How does a small helical protein grip a surface made largely of loops, where prolines, glycines and exposed backbone lie among charged and aromatic side chains? That is the problem posed by this site on a GNAT family N-acetyltransferase from Actinomycetes.

The target sequence is: MDLVVRAAREAELERIGELTAEVYESENLAGPEYVQVLRDARSRWESPGTTLLVAFDDGAEEPEDLLGTVVFAGPGSPWRDLATGDEVEFRMLATADPARGRGVGESLVRACIDRAKRAGATRLVLSTGPQHLAAHRLYDRLGFTRVPERDWRPRSDLDLVLRAYALEL

The starting binder, 82 residues long, is: MEDFLKDVKNFDEFLEELRRRLEEALEEGASLEKVQILYMKYYRQYRKEKGLEGFDIELHRKFMEFLREFFKEKGFSPEEVR

A model of the two together, with the target as the first chain:
Amino acid sequence: MDLVVRAAREAELERIGELTAEVYESENLAGPEYVQVLRDARSRWESPGTTLLVAFDDGAEEPEDLLGTVVFAGPGSPWRDLATGDEVEFRMLATADPARGRGVGESLVRACIDRAKRAGATRLVLSTGPQHLAAHRLYDRLGFTRVPERDWRPRSDLDLVLRAYALEL
Amino acid sequence: MEDFLKDVKNFDEFLEELRRRLEEALEEGASLEKVQILYMKYYRQYRKEKGLEGFDIELHRKFMEFLREFFKEKGFSPEEVR
């Protein structure tokens, strides 16, 4: 099985939003209002500095075949929550249940690393929930390091502190 | 911190002032990259100055709409600013 990672096409936006919302909702990572933000992939796609990346099996072209997605928030992206200065960020990594264990998440993150290097960024950053053990292992394996001083609370009314990671480029 | 951030009373006034500053930068020949650096810098300063450290859905929505309309009005395609 060969994976293809590329920028999203407009026809795929609805499915991208659905997948992202489903993953975050099923994992209790977002409340109802934020789930609607996640579902609205078009607003991200239309945002400056922002690229939606998608993963498919080679030759698969129907939106329903989407294996995973991630948001690359480059220079000028209003979706940069953690990144500052010359940093860039990725967010909203989501993998479809049937595609788990196939390296989809790794392929998407490696594509973000490649884009960050091409953008001339000094670091690629992300934040993730402490309970996402597979994600933490992935980031460790790919050379990301913890930056505890940048951990942050995305909402004041949730008992959730996101753990920050950085990759020097 | 920029002086105008102290004078704006709300986010709508911030966006009005931001627009003027971005237009000034473009008139002076600023690259698209510089414009993007400026609006992100000012948006973050506004949030910090007003104590808005968490993600504010309504503020973010307004900012995205502003950016979309601003670039459209200045003749940039979505692909050019992506």
């Amino acid at each position: 099985m060969d994976l293809v990672v590329r920028a999203a096409r407009e026809a795929e936006l609805e499915r991208i939003g659905e997948l992202t919302a489903e993953v975050y909702e099923s994992e209790n990572l977002a409340g109802p209002e934020y789930v609607q933000v996640l579902r609205d992939a078009r607003s991200r796609w239309e945002s400056p500095g922002t690229t939606l990346l998608v993963a498919f099996d080679d030759g698969a072209e129907e939106p329903e075949d989407l294996l995973g997605t991630v948001v690359f928030a480059g220079p000028g992206s209003p979706w940069r929550d953690l990144a500052t200065g010359d940093e860039v960020e990725f967010r909203m990594l989501a993998t479809a249940d049937p595609a788990r264990g196939r390296g989809v998440g790794e392929s998407l993150v490696r594509a973000c690393i490649d884009r960050a290097k091409r953008a001339g960024a000094t670091r690629l950053v992300l934040s993730t929930g402490p309970q996402h053990l597979a994600a933490h292992r992935l980031y460790d394996r790919l050379g990301f390091t913890r930056v505890p001083e940048r951990d942050w609370r995305p909402r004041s009314d949730l008992d959730l502190v996101l753990r920050a990671y950085a990759l020097e480029l | 911190m920029e002086d105008f951030l102290k004078d704006v009373k709300n986010f709508d006034e911030f966006l009005e002032e931001l627009r003027r500053r971005l237009e000034e930068a473009l008139e002076e020949g600023a690259s698209l990259e510089k414009v993007q650096i400026l609006y992100m810098k000012y948006y973050r300063q506004y949030r910090k100055e007003k104590g808005l450290e968490g993600f504010d859905i309504e503020l973010h929505r307004k900012f995205m709409e502003f950016l979309r309309e601003f670039f459209k009005e200045k003749g940039f395609s979505p692909e050019e600013v992506r």

Every structure and every verdict on binding here comes from prediction, not measurement. Each candidate is made from the running best, initially the starting binder, and compared with it.

What happens if the binder takes glutamine 36 to serine and methionine 40 to tyrosine in helix 3, with leucine 67 to lysine in helix 4? Computed binding goes down. The original residues touch the target's Gly76 to Pro78 loop, and Leu67 also meets target Pro48. The candidate has no reliable pose; a charge between two prolines may be costly, but no substitution is isolated.

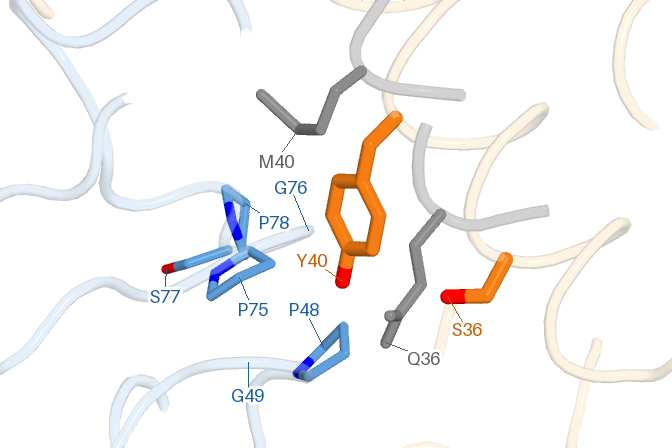
Methionine 40 to tyrosine and glutamine 36 to serine near target Gly76 to Pro78, with old side chains gray, new ones orange and target residues blue. Throughout, dashed lines are the polar contacts of just the one model drawn; the text goes by what most predictions agree on, which may be fewer bonds.

How about isoleucine 57 to valine, arginine 68 to serine and phenylalanine 71 to tyrosine, all in helix 4? Predicted binding is weaker, and the placement uncertain. Packing on target Glu33, Val37 and Pro48 is at stake, along with a salt bridge to Glu46, so the blame cannot be divided.

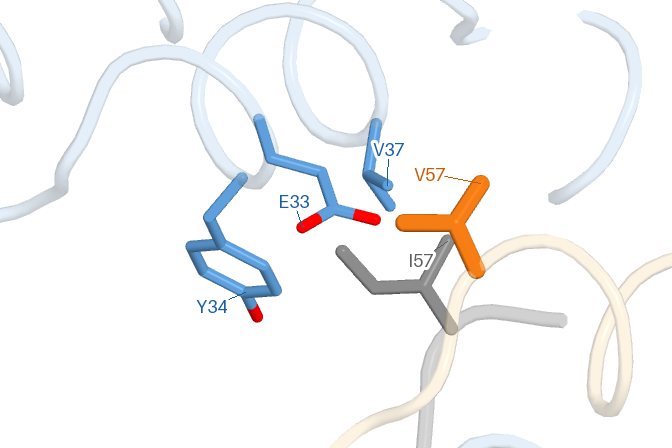
Isoleucine 57 to valine beside target Glu33, Tyr34 and Val37.

What of arginine 82 to threonine, at the binder's tail? It comes out behind in the prediction. Arginine hydrogen-bonds to the backbone of target Trp45. Threonine may be too short to reach, though there is no dependable pose to check.

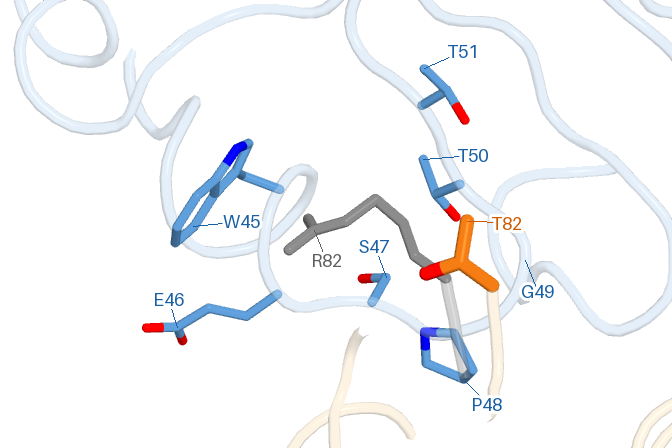
Arginine 82 to threonine beside target Trp45 to Thr51.

What does phenylalanine 63 to tryptophan do in helix 4? The candidate is less likely to bind, by the model. Phenylalanine rests on target Pro78, a common pairing of rings. The larger indole may not fit, but its position is unresolved.

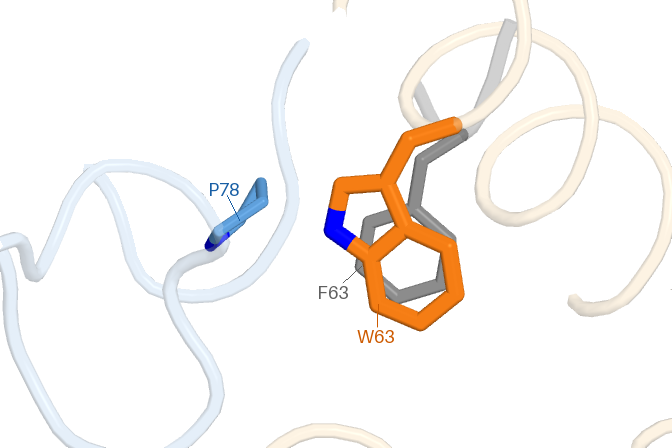
Phenylalanine 63 to tryptophan beside target Pro78.

Where do tyrosine 39 to asparagine, histidine 60 to asparagine and phenylalanine 71 to tyrosine lead? They give weaker predicted binding, with no settled pose. Binder Tyr39 and His60 each combine packing with a backbone hydrogen bond, to target Gly76 and Pro78 respectively. Asparagines may lack the reach, although the change beside target Pro48 could also contribute.

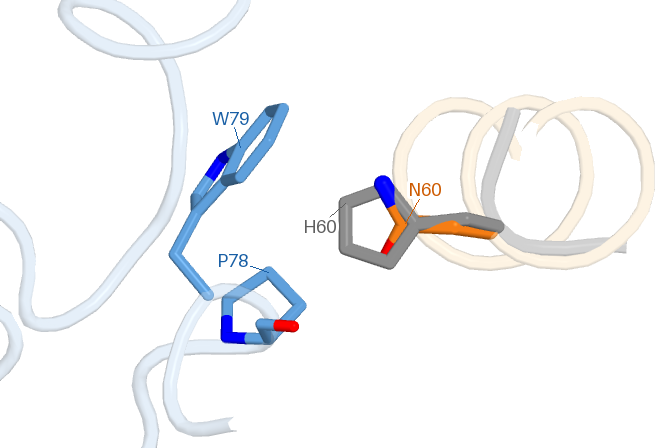
Histidine 60 to asparagine near target Pro78 and Trp79, with the candidate laid onto the earlier pose.

And glutamine 36 to glutamate alone? Computed binding falls. Glutamine lies against target Gly76, while the new complex cannot be modelled with confidence. Since the shape barely changes, a negative charge near backbone carbonyls is a plausible cause.

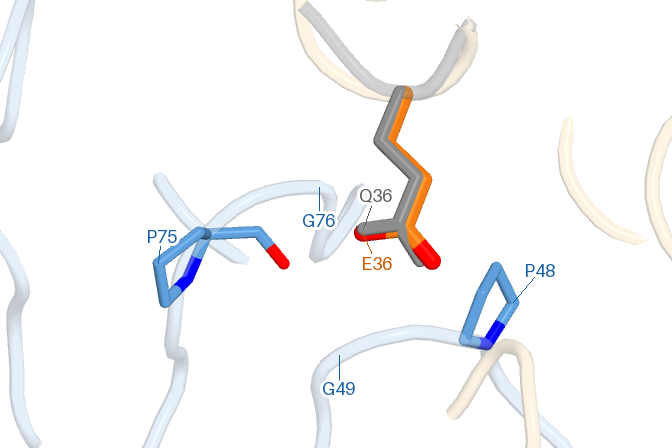
Glutamine 36 to glutamate near target Pro75 and Gly76, with the candidate laid onto the earlier pose.

How does tyrosine 39 to phenylalanine fare in helix 3? It is expected to be a weaker binder. No trustworthy pose emerges, but only the hydroxyl is removed, which suggests that its hydrogen bond to the backbone of target Gly76 matters.

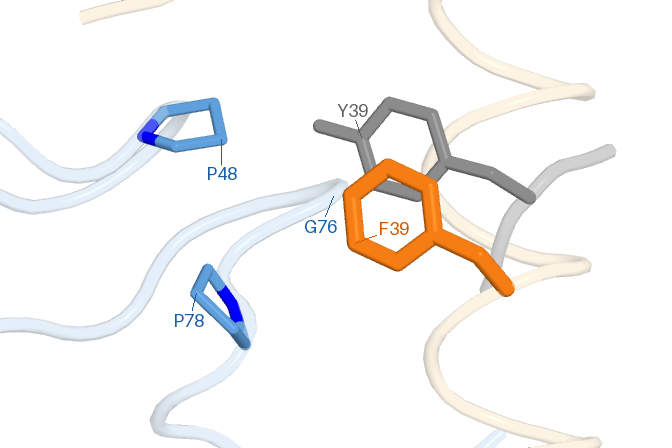
Tyrosine 39 to phenylalanine among target Pro48, Gly76 and Pro78.

What follows from arginine 68 to isoleucine in helix 4? It comes out far ahead in the prediction and becomes the running best. The salt bridge to target Glu46 disappears, yet isoleucine still lies against that residue and adds Ser47. Binder Met64 gains target Ser43, while binder Met40 loses target Pro78. An exposed salt bridge competes with water, so compact nonpolar packing may be worth more here.

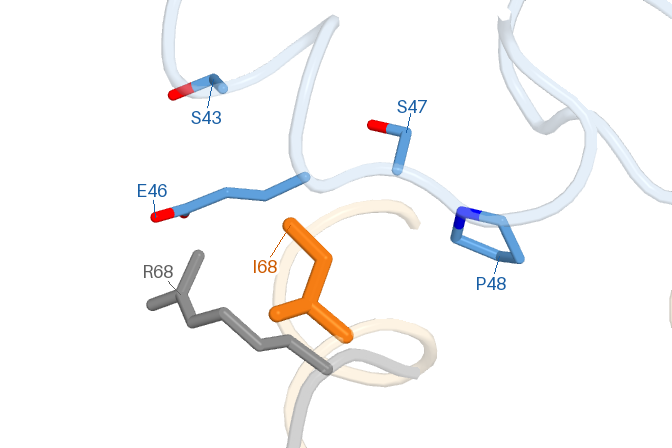
Arginine 68 to isoleucine beside target Ser43, Glu46, Ser47 and Pro48.

One helical turn away, what does methionine 64 to valine do? Computed binding goes up, and valine is carried forward. It keeps target Pro78 and Trp79, leaving Ser43 to binder Ile68. Binder Met40 trades target Ser77 for Pro78, on which binder His60 stops packing. The gain may reflect how these neighbours settle together.

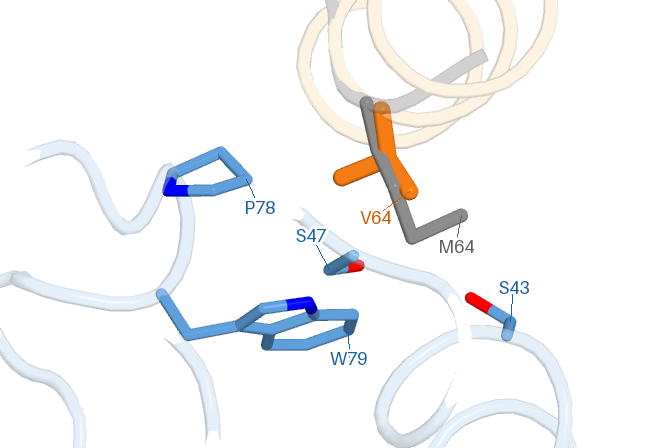
Methionine 64 to valine near target Ser43, Pro78 and Trp79.

What about valine 81 to threonine in the binder's tail loop? Predicted binding is about the same, so the running best stands. Both similarly shaped residues touch target Pro48 and hydrogen-bond to the Gly49 backbone. New contacts, from the binder's own Pro78 to target Glu46 and from binder Arg82 to target Gly49, bring no evident benefit.

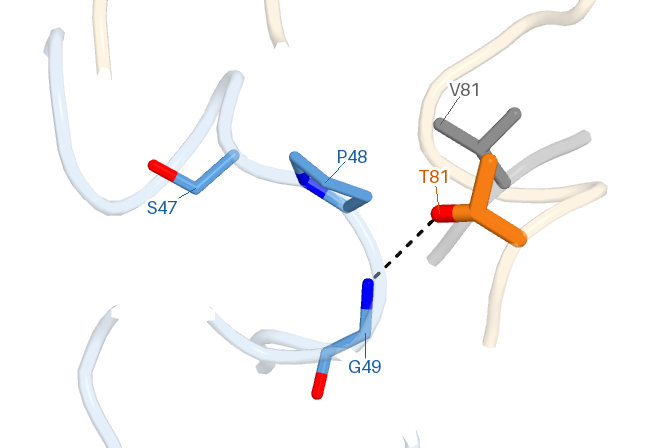
Valine 81 to threonine beside target Ser47, Pro48 and Gly49.

How does valine 64 to tyrosine compare? It comes out level in the prediction, and valine stays. Tyrosine keeps target Pro78 and Trp79 and reaches Ser43, just as methionine does. Neither size nor these contacts therefore explains valine's advantage over methionine.

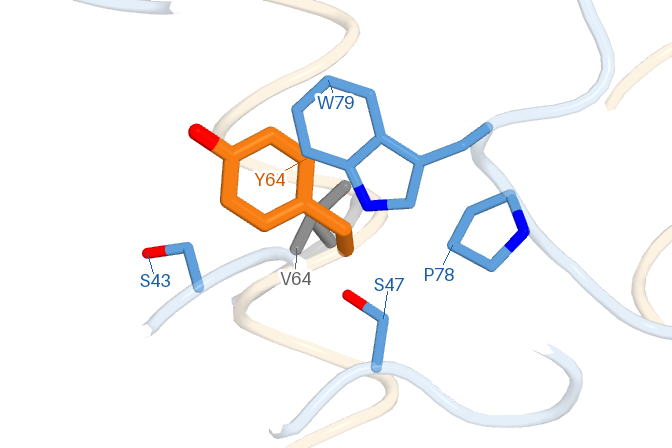
Valine 64 to tyrosine near target Ser43, Pro78 and Trp79.

What results from methionine 40 to glutamine, valine 64 to methionine and phenylalanine 71 to isoleucine? Predicted binding is far weaker. The binder shifts, and Gln40 hydrogen-bonds to the backbone of target Arg80 in place of packing on Gly76 and Pro78. Binder Met64 and Ile71 still find prolines, but Arg44 and His60 lose their bonds to the backbone of target Ala83 and Pro78. That rearrangement may be the cost, though no single substitution can be charged with it.

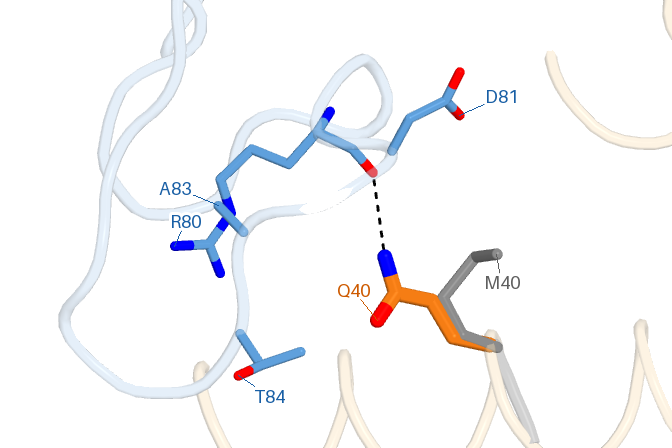
Methionine 40 to glutamine near target Arg80, Asp81 and Ala83, with the old binder laid onto the new pose.

What if the binder takes glutamine 36 to lysine, proline 78 to valine and valine 81 to threonine? It is more likely to bind, by the model, and all three enter the running best. Lys36 keeps target Gly76, Val78 rests on target Glu46 where proline only grazes it, and Thr81 retains target Pro48 and Gly49. Binder Met40 also regains target Ser77. Threonine alone is neutral, which hints at the other two without separating them.

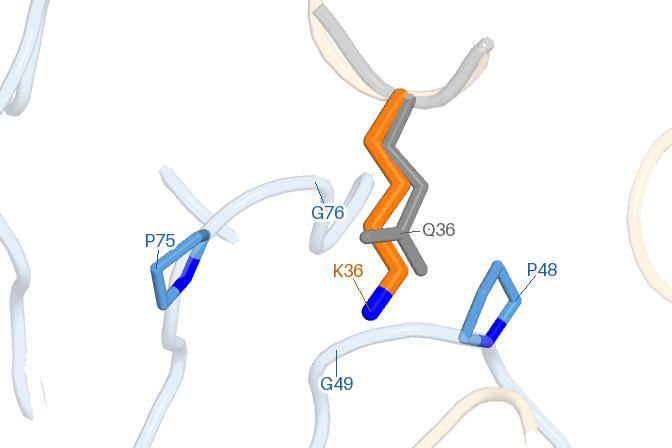
Glutamine 36 to lysine near target Pro75 and Gly76.

What does phenylalanine 71 to tyrosine do by itself? Computed binding goes down. The ring still meets target Pro48, now joined by binder Val78, but binder Met40 loses target Gly76 and Ser77, and binder Ile68 loses target Ser43. Accommodating the hydroxyl apparently loosens packing elsewhere.

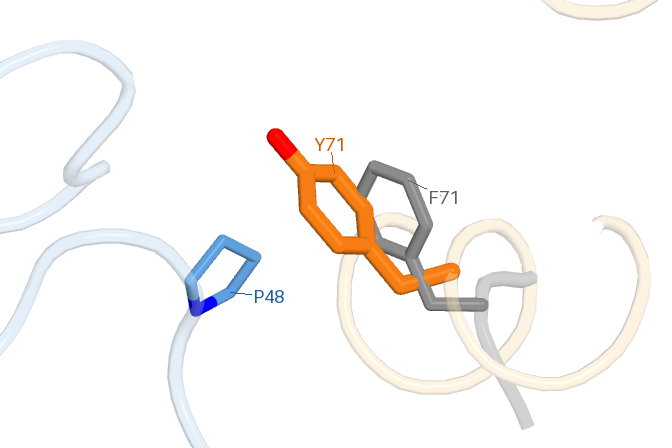
Phenylalanine 71 to tyrosine beside target Pro48.

And leucine 67 to tyrosine, phenylalanine 71 to tyrosine and valine 78 to leucine together? This candidate falls far behind in the prediction and cannot be placed reliably. The original residues cover target Pro48, Pro78 and Glu46. Enlarging all three may crowd that patch.

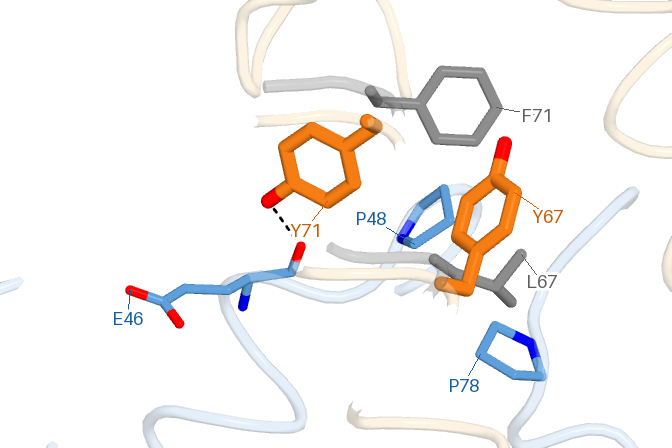
Leucine 67 to tyrosine and phenylalanine 71 to tyrosine near target Glu46, Pro48 and Pro78.

How does phenylalanine 71 to lysine fare? It is expected to be a much weaker binder. In a shifted pose, lysine leaves target Pro48 for a salt bridge and backbone hydrogen bond with Glu25 and a hydrogen bond with Asn28. Binder Met40, Val78 and Thr81 lose packing on target Ser77, Glu46 and Pro48 respectively. The new polar bonds seem not to repay those losses.

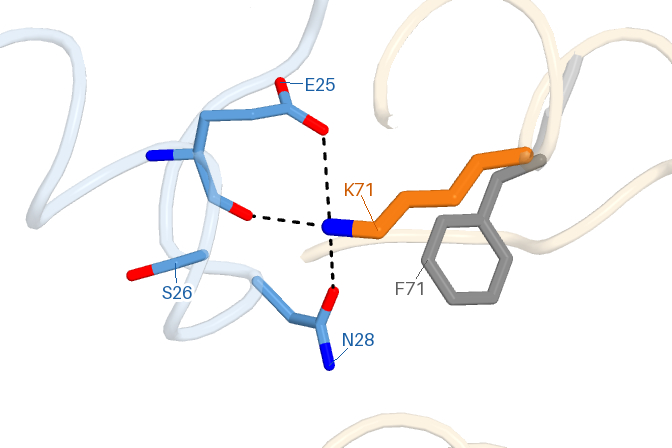
Phenylalanine 71 to lysine near target Glu25, Ser26 and Asn28, with the old binder laid onto the new pose.

What comes of leucine 52 to isoleucine, in the loop before helix 4? Computed binding is essentially unchanged, and leucine stays. Neither residue makes lasting contact with the target, which probably explains the indifference.

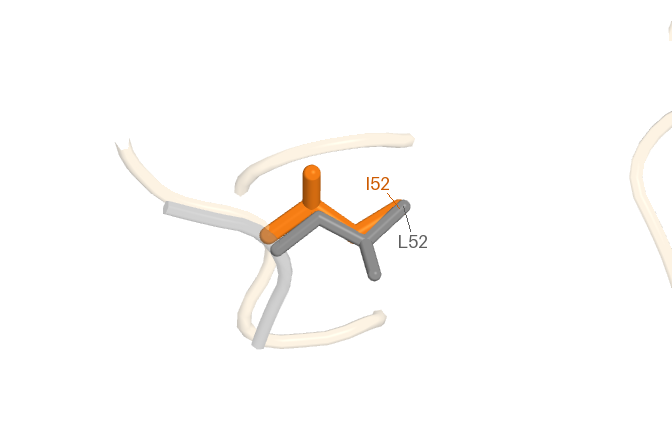
Leucine 52 to isoleucine, with no target residue near enough to draw.

The best design overall thus carries Lys36, Val64, Ile68, Val78 and Thr81. Its interface is confidently modelled, and its predicted binding is far stronger than the starting binder's.

Its sequence is: MEDFLKDVKNFDEFLEELRRRLEEALEEGASLEKVKILYMKYYRQYRKEKGLEGFDIELHRKFVEFLIEFFKEKGFSVEETR

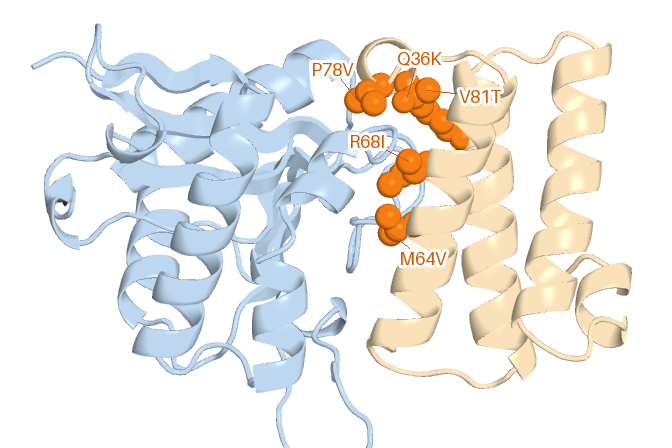
The final complex, with the target pale blue, the binder pale orange and side chains that differ from the start as orange spheres.

So what does this target want? The predictions favor nonpolar cover for its Pro48 and Pro78, supplied by binder Met40, Phe63, Leu67 and Phe71, with valine or tyrosine at 64. The clearest single gain is isoleucine in place of arginine at 68, against target Glu46. Binder Phe55 and Ile57 extend the packing to target Tyr34, though neither is tested alone.

The predictions also favor keeping side chains that hydrogen-bond to the target's backbone: Tyr39 and Arg82 on direct evidence, Arg44 and His60 more tentatively. Lys36, Val78 and Thr81 are supported as a set. They disfavor glutamate at binder position 36, tryptophan at 63, and a hydroxyl or positive charge at 71, even when that charge finds a new salt bridge.